The starting design is a 94-residue minibinder that rests its first strand and second helix against a plant 5-hydroxyisourate hydrolase (Pentapetalae). All structures and binding outcomes described here are computed by a model, not measured.

Target sequence: MKAEDRVSVIGGHLTATTVSDASVGKTSANPNPTRTRPPITTHVLDVSRGSPAAGIEVQLETWKGPEPRPLFGKSYTGGWAFLGSSTTNNDGRSGQLMSVVDDINPGIYRISFNTGKYCPSGFFPYVSIVFEIKETQKREHFHLPLLLSPFSFSTYRGS

Starting design: GTLMIVQILPLPLKVPGKFVWRLIITFELREGSRVRRLTLKSDVDLDAGSAKELAEELKREVRKFLRKNGVDPSLMNRNIAIIIDLVIEILKDQ

Predicted complex (target, then binder):
Amino acid sequence: MKAEDRVSVIGGHLTATTVSDASVGKTSANPNPTRTRPPITTHVLDVSRGSPAAGIEVQLETWKGPEPRPLFGKSYTGGWAFLGSSTTNNDGRSGQLMSVVDDINPGIYRISFNTGKYCPSGFFPYVSIVFEIKETQKREHFHLPLLLSPFSFSTYRGS
Amino acid sequence: GTLMIVQILPLPLKVPGKFVWRLIITFELREGSRVRRLTLKSDVDLDAGSAKELAEELKREVRKFLRKNGVDPSLMNRNIAIIIDLVIEILKDQ
């Protein structure tokens, strides 16, 4: 029996989004939103212990740098906009990482987990996952869990 | 012996009309100084039942897999059962 391997994880980086008054067609703010939760959420499981991973610091950023996308292999001193941060609760769920809006802005996002503080004896000082949300997906929900072990992790795109 | 899960890799499968995920679950079995790794591939149709029903079905599949590989199914402990419940819940909660 051989495991099938799915390769989908690469780390990335930062920035802030300031939203006060946008006029690019639809505004990102809806006074009567139909969503009850933010468009991007996460959940951290401690696979080796068989429990939710409580107390993991989580940060969400979006790319606002000079290029349309962060260039692979280039070091940036800026460009990532901070959207929000939270520490996972006793159920391993983060709090709100971005505003609750009906339409998420398309673009490049980075979610980061302070795995090194949670598991100092593990292999990962932190984990960052860079992903893209396309215009056709602006009404979708993106659930990005982290299934964490001391020397392995996995993630997937849920809804 | 001591059994634990050391990795779970969920992979969505494109099956028309269904919501199917493949779970690749790697177990580590420790018997004294010996360590053995076993890998289960399980396809779960997330629309085929409640989270509780699907998690119980996966636990039955794990016990069957252990027996097929010469491992006492009673080594499936509470920690393994809990992580199976949690993974199915987060896959359903999308």

Along the binder's first strand, Val6 and Ile8 form backbone hydrogen bonds to target Ser149 and Ser154, and Gln7 bonds to target Ser152. Binder Ile5, Ile8 and Pro10 cover a hydrophobic surface formed by target Val47, Leu147 and Tyr156. The helix runs from target Arg49, past Leu45 and His43, toward the target's C-terminal loop. Each variant is built on and compared with the parent sequence, the best design at that point.

The predicted consequence of Ile5Arg is greatly weakened binding. Ile5, on the first strand, lies against target Val47, whereas the arginine variant cannot be placed reliably. A long, charged side chain is probably a poor partner for this nonpolar spot.

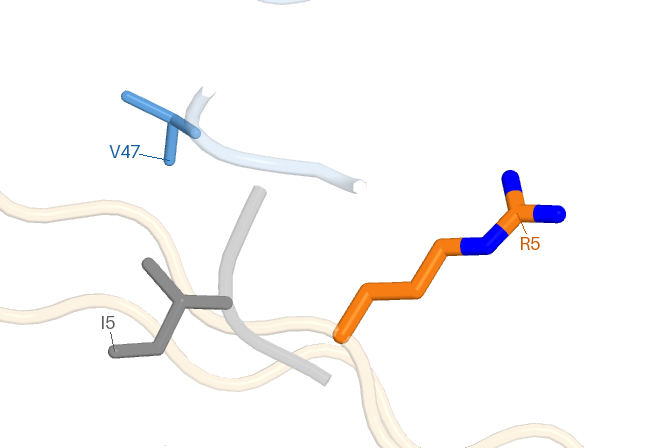
Ile5Arg beside target Val47, overlaid on the parent's pose, with the old side chain gray, the new one orange and the target blue. The close-ups each come from a single predicted structure, whose polar contacts are dashed; some don't hold up in repeat predictions, and the text doesn't count them.

In modelled binding, the Ile5Lys+Lys41Asp variant falls far short of the parent sequence. No dependable pose remains to preserve the contact with target Val47. Binder Lys41, on the third strand, has no lasting target contact, so the charge at position 5 is the likelier cause, although the two mutations are not separated.

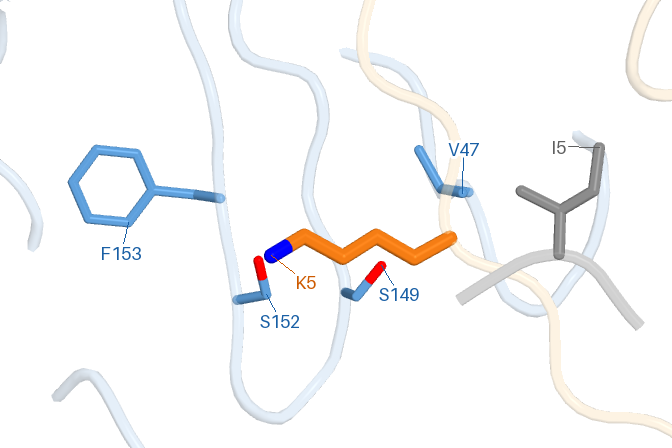
Ile5Lys overlaid on the parent's pose, with target Val47, Ser149, Ser152 and Phe153.

In the presence of Gln94Met, predicted binding appears diminished. The binder's terminal glutamine touches target Ser159 and hydrogen-bonds to its backbone. Methionine instead leans on target Tyr156 and Gly158, and the pose shifts. The new packing apparently fails to repay the loss of the polar contact.

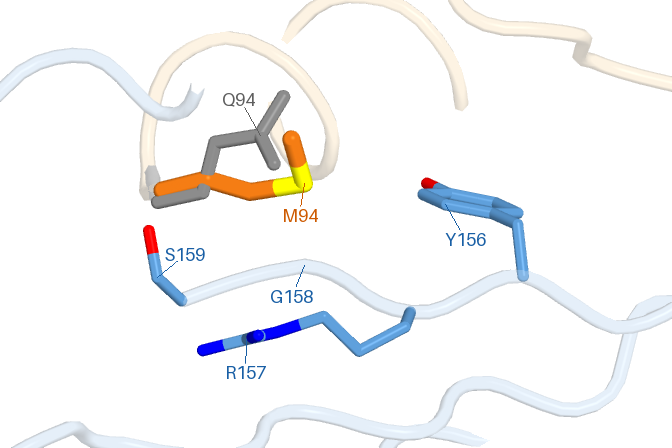
Gln94Met with target Tyr156 through Ser159, the parent overlaid on the new pose.

Ile8Val is computed to be a probable impairment. Ile8 reaches from the first strand to target Val47 and Leu147, and with valine the binding geometry becomes uncertain. Valine is only one carbon smaller, which suggests that this hydrophobic site needs the full reach of isoleucine.

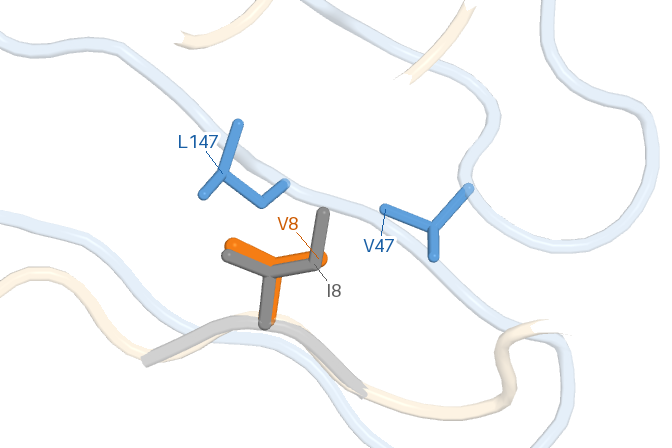
Ile8Val overlaid on the parent's pose, with target Val47 and Leu147.

Bearing Leu11Gln, the binder is predicted to bind more strongly. Neither residue at this first-strand position holds a steady contact with the target, and although the pose shifts, the contacts do not explain the gain. Leu11Gln enters the parent sequence.

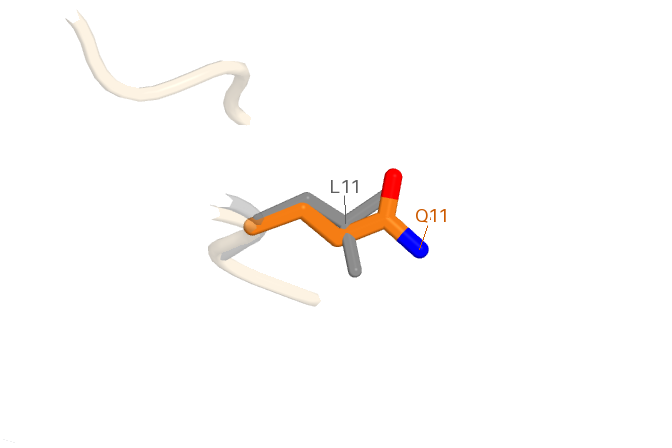
Leu11Gln, the parent overlaid on the new pose, with no target residue near enough to show.

The expected consequence of Ile90Glu is greatly strengthened binding. On the second helix, Ile90 sits against target His43, Leu45 and Pro145. Glutamate stays against His43, hydrogen-bonds to target His43 and His143, and forms a salt bridge with target Arg93. A carboxylate seems to satisfy polar groups that isoleucine could at most cover. The mutation is carried forward.

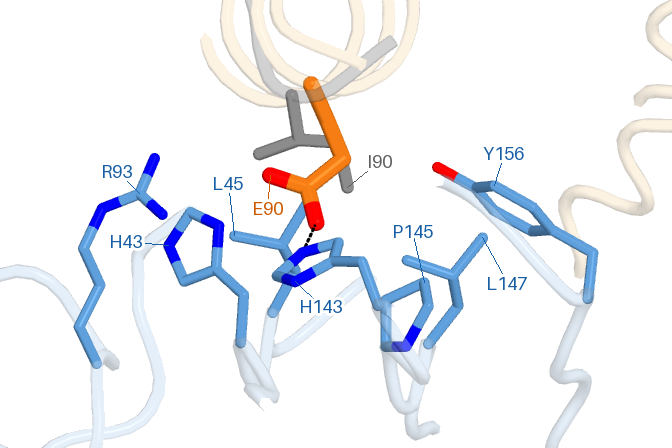
Ile90Glu among target His43, Leu45, Arg93, His143 and Pro145.

The Ile8Tyr variant's predicted binding underperforms the parent sequence by a wide margin. In the parent, Ile8 touches target Val47 and makes a backbone hydrogen bond to target Ser154; with tyrosine, no convincing pose emerges. Since the smaller valine also fares poorly, the site probably selects closely for size and shape.

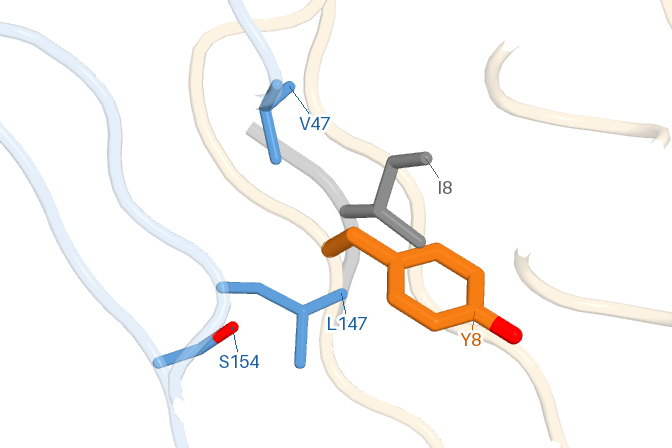
Ile8Tyr with target Val47, Leu147 and Ser154.

With Met4Ser present, modelled binding appears essentially unaffected. Serine gives up methionine's contact with target Ser48, the pose shifts, and binder Ile8 loses touch with target Val47. The packing at this end of the first strand therefore seems dispensable. The parent sequence keeps Met4.

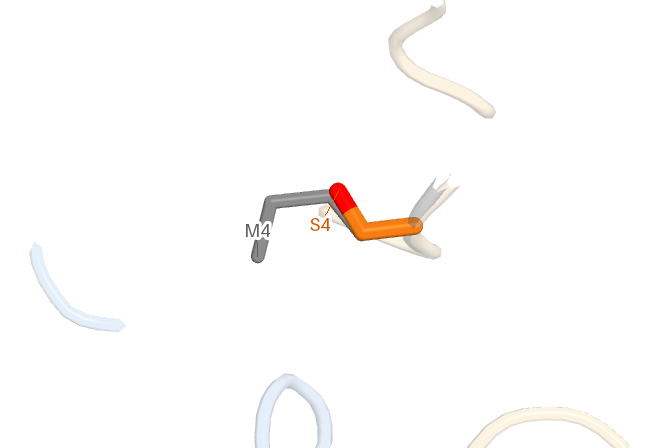
Met4Ser, the parent overlaid on the new pose, with no target residue near enough to show.

Ile5Gln registers in the prediction as a probable, and large, impairment. Glutamine does not hold isoleucine's contact with target Val47. The binder moves, gaining contacts from its Asn79 to target Ser48 and Gly50 but losing packing at its Met4, Ile8 and Ile83. Glutamine is neutral, so lost hydrophobic contact may be the fault it shares with arginine and lysine.

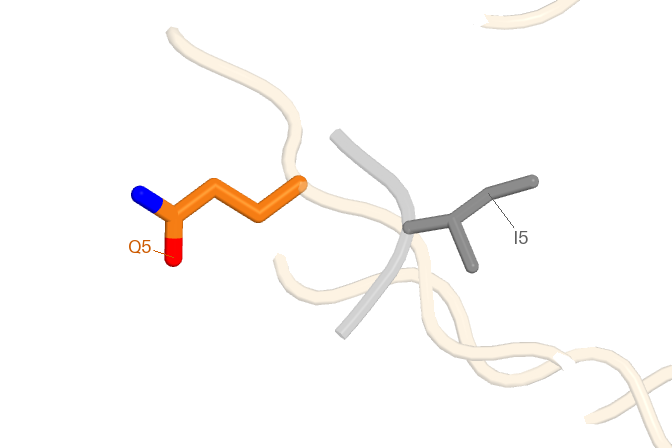
Ile5Gln, the parent overlaid on the new pose, with no target residue within drawing range.

Carrying Asn79Thr+Gln94Ser, the binder is expected to bind less strongly. On the helix, threonine rests on target Arg49 as asparagine does. At the terminus, serine trades packing against target Ser159 for a backbone hydrogen bond to it and contact with target Gly158. Binder Glu90 gains target Pro145, while binder Leu86 loses target Pro52. Neither mutation can be blamed alone.

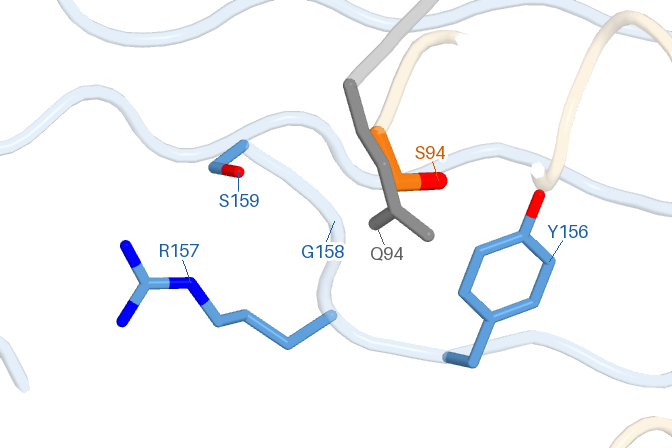
Gln94Ser with target Tyr156, Arg157, Gly158 and Ser159.

The computed consequence of Leu86Ile is much weaker binding. From the second helix, Leu86 spans target Leu45, Ser51 and Pro52. Isoleucine misses Ser51, and binder Ile8 parts from target Val47. Because the two side chains are isomers, shape is the likely issue: branching next to the backbone changes the reach and suits a helix less well.

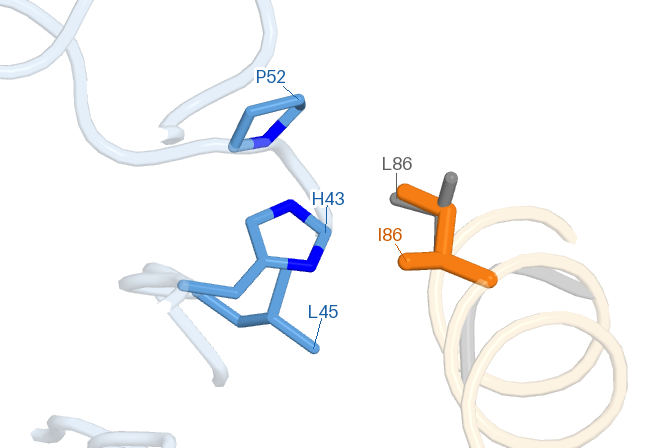
Leu86Ile with target His43, Leu45 and Pro52, the parent overlaid on the new pose.

The Leu86Ala variant trails the parent sequence badly in predicted binding. Where leucine covers target Leu45, Ser51 and Pro52, alanine leaves the binder without a well-defined placement. A methyl group presumably cannot fill the space, again pointing to a need for leucine's size and shape.

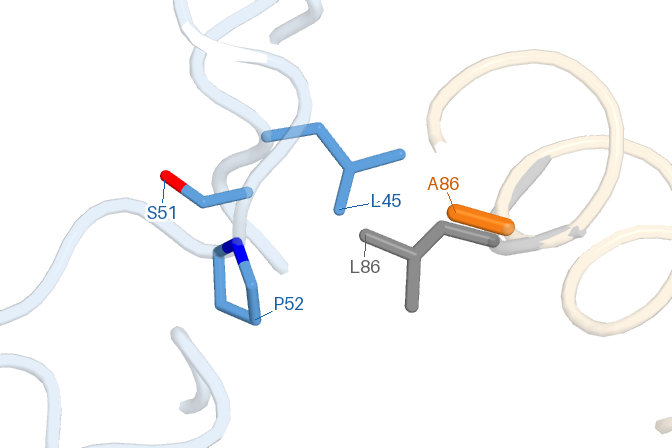
Leu86Ala with target Leu45, Ser51 and Pro52.

In the presence of Leu91Phe, computed binding appears sharply diminished. Both side chains meet target Tyr156 from the end of the helix, but the pose changes: binder Gln94 gains target His143 and Gly158, while binder Ile82 leaves target Gly50. The bulkier ring may push the helix out of its favored position.

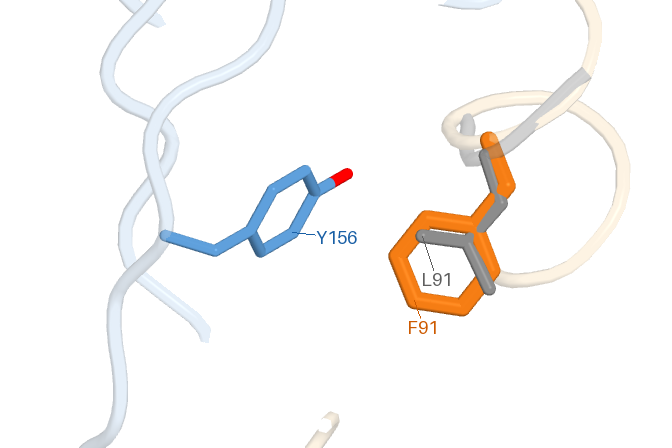
Leu91Phe with target Tyr156, the parent overlaid on the new pose.

Ile82Arg is modelled as a probable improvement. Arginine keeps this helix position's contact with target Gly50, plausibly through its aliphatic stem. Binder Gln7 and Asn79 gain hydrogen bonds to the backbones of target Phe153 and Ser48, respectively, while binder Ile8 loses target Val47 and binder Leu86 loses target Pro52. The arginine forms no salt bridge with the target, so its benefit may be indirect. It joins the parent sequence.

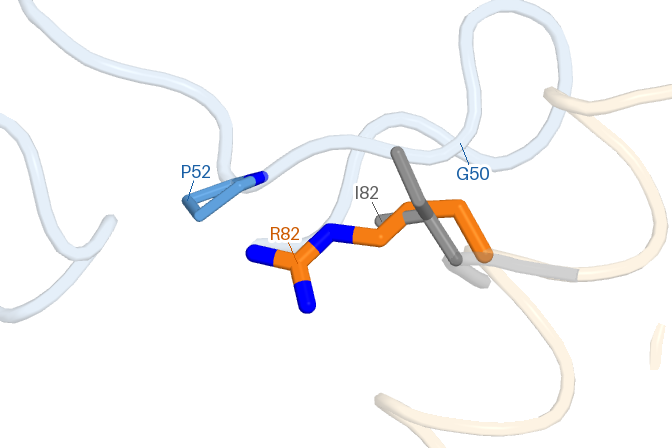
Ile82Arg with target Gly50 and Pro52.

Bearing Ile5Leu+Glu90Thr, the binder is predicted to bind less strongly. Leucine only grazes target Val47. Threonine, short and uncharged, forfeits glutamate's hydrogen bonds to target His43 and His143 and its salt bridge to target Arg93, which pairs with binder Asp93 instead. Both mutations loosen contacts, and their shares of the loss are unresolved.

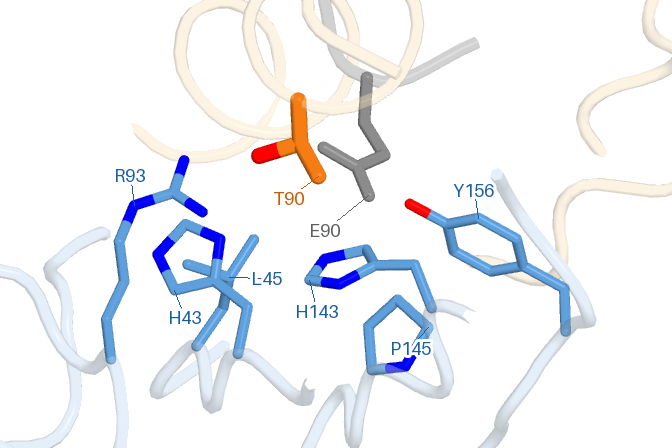
Glu90Thr with target His43, Leu45, Arg93, His143, Pro145 and Tyr156.

The modelled consequence of Glu90Trp+Asp93Glu is severely weakened binding. Tryptophan lies over target His43, Val44 and Leu45 without glutamate's hydrogen bonds to the histidines. Binder Glu93 forms a salt bridge with target Arg93, which the shorter aspartate scarcely reaches, while binder Gln7, Asn79 and Ile83 lose contacts. Added bulk and a relocated salt bridge seem not to replace Glu90, though neither mutation is tested alone.

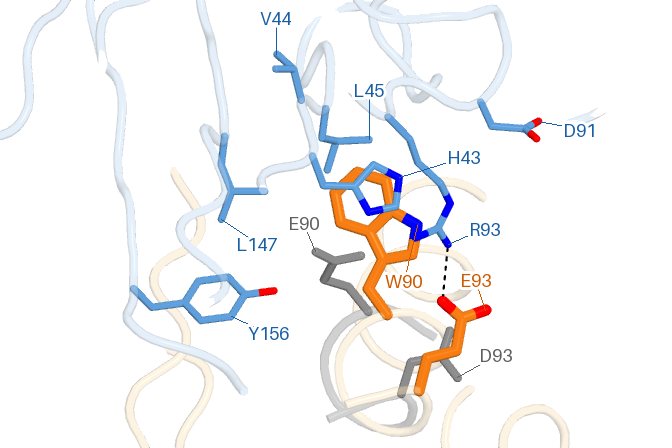
Glu90Trp+Asp93Glu with target residues including His43, Val44, Leu45 and Arg93.

The Leu9Val variant's expected binding roughly parallels that of the parent sequence. On the first strand, leucine brushes target Ser154 and Thr155, and valine brushes only Ser154. Binder Ile8 regains target Val47, but the hydrogen bonds to the backbones of target Phe153 and Ser48 lapse, as does Glu90's salt bridge to target Arg93. These changes may offset each other, and the parent sequence stays as it is.

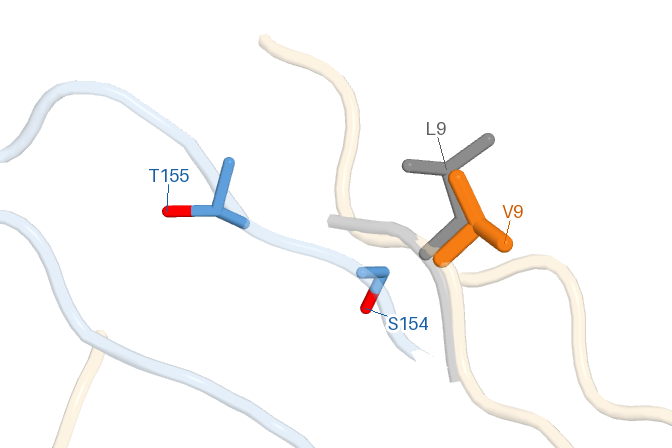
Leu9Val with target Ser154 and Thr155.

In the presence of Leu9Val+Ile83Ala, predicted binding appears enhanced. Val9 again only skims target Ser154. On the helix, Ile83 contacts target Leu45, Val47 and Gly50, of which alanine keeps just Val47. The changes seen with Leu9Val recur, and binder Gln7 and Leu86 now also rest against target Ser152 and Gly50, respectively. Because Leu9Val alone is about neutral, the gain probably comes from Ile83Ala, at least alongside Val9, perhaps because a small side chain lets its neighbors settle. Both mutations are retained.

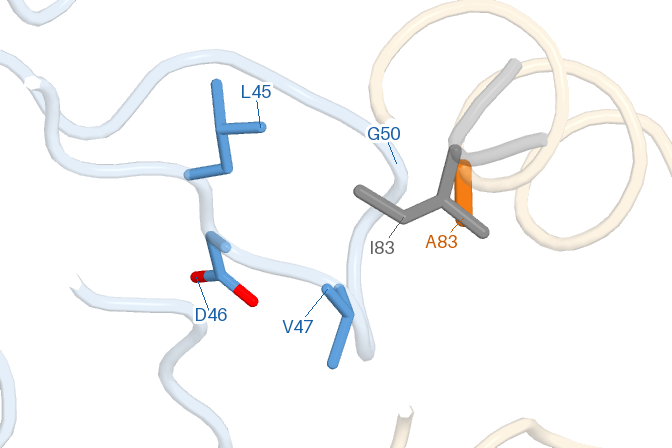
Ile83Ala with target Leu45, Asp46, Val47 and Gly50.

The best design of the series thus carries Leu9Val+Leu11Gln+Ile82Arg+Ile83Ala+Ile90Glu. It is predicted to bind far better than the starting design, and its interface is modelled with confidence.

Final design: GTLMIVQIVPQPLKVPGKFVWRLIITFELREGSRVRRLTLKSDVDLDAGSAKELAEELKREVRKFLRKNGVDPSLMNRNIARAIDLVIEELKDQ

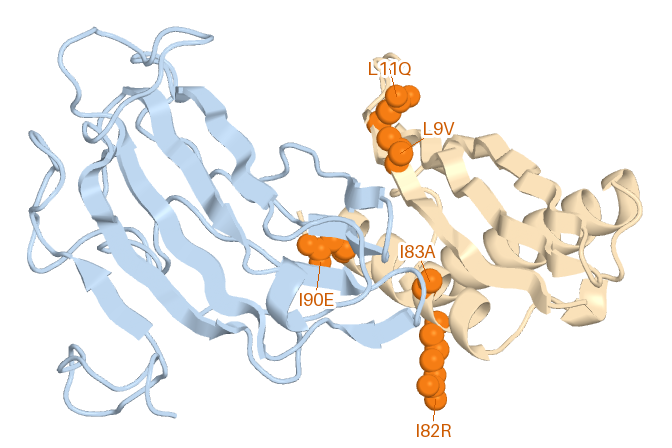
The final complex, with the target pale blue, the binder pale orange and the side chains that differ from the start as orange spheres.

Against this target, the predictions favor a strand that hydrogen-bonds to target Ser149, Ser152 and Ser154, supported by closely fitted aliphatic side chains. These are isoleucine at binder positions 5 and 8, over target Val47 and Leu147; leucine at 86, beside target Gly50 and Ser51; and leucine at 91, against target Tyr156. They strongly favor glutamate at binder position 90, where hydrogen bonds to target His43 and His143 persist even when the salt bridge does not. They also prefer alanine at 83 (tested with Val9), arginine at 82 and glutamine at 11, for less evident reasons, while positions 4 and 9 tolerate the mutations tried.

The predictions disfavor polar or charged residues at binder position 5, a smaller or an aromatic residue at 8, a truncated or β-branched one at 86, and phenylalanine at 91. Variants that replace Glu90 or Gln94 also fare worse, although most carry a second mutation. The favored binder matches the target's hydrophobic surface in shape as well as in character, and offers its histidines a carboxylate.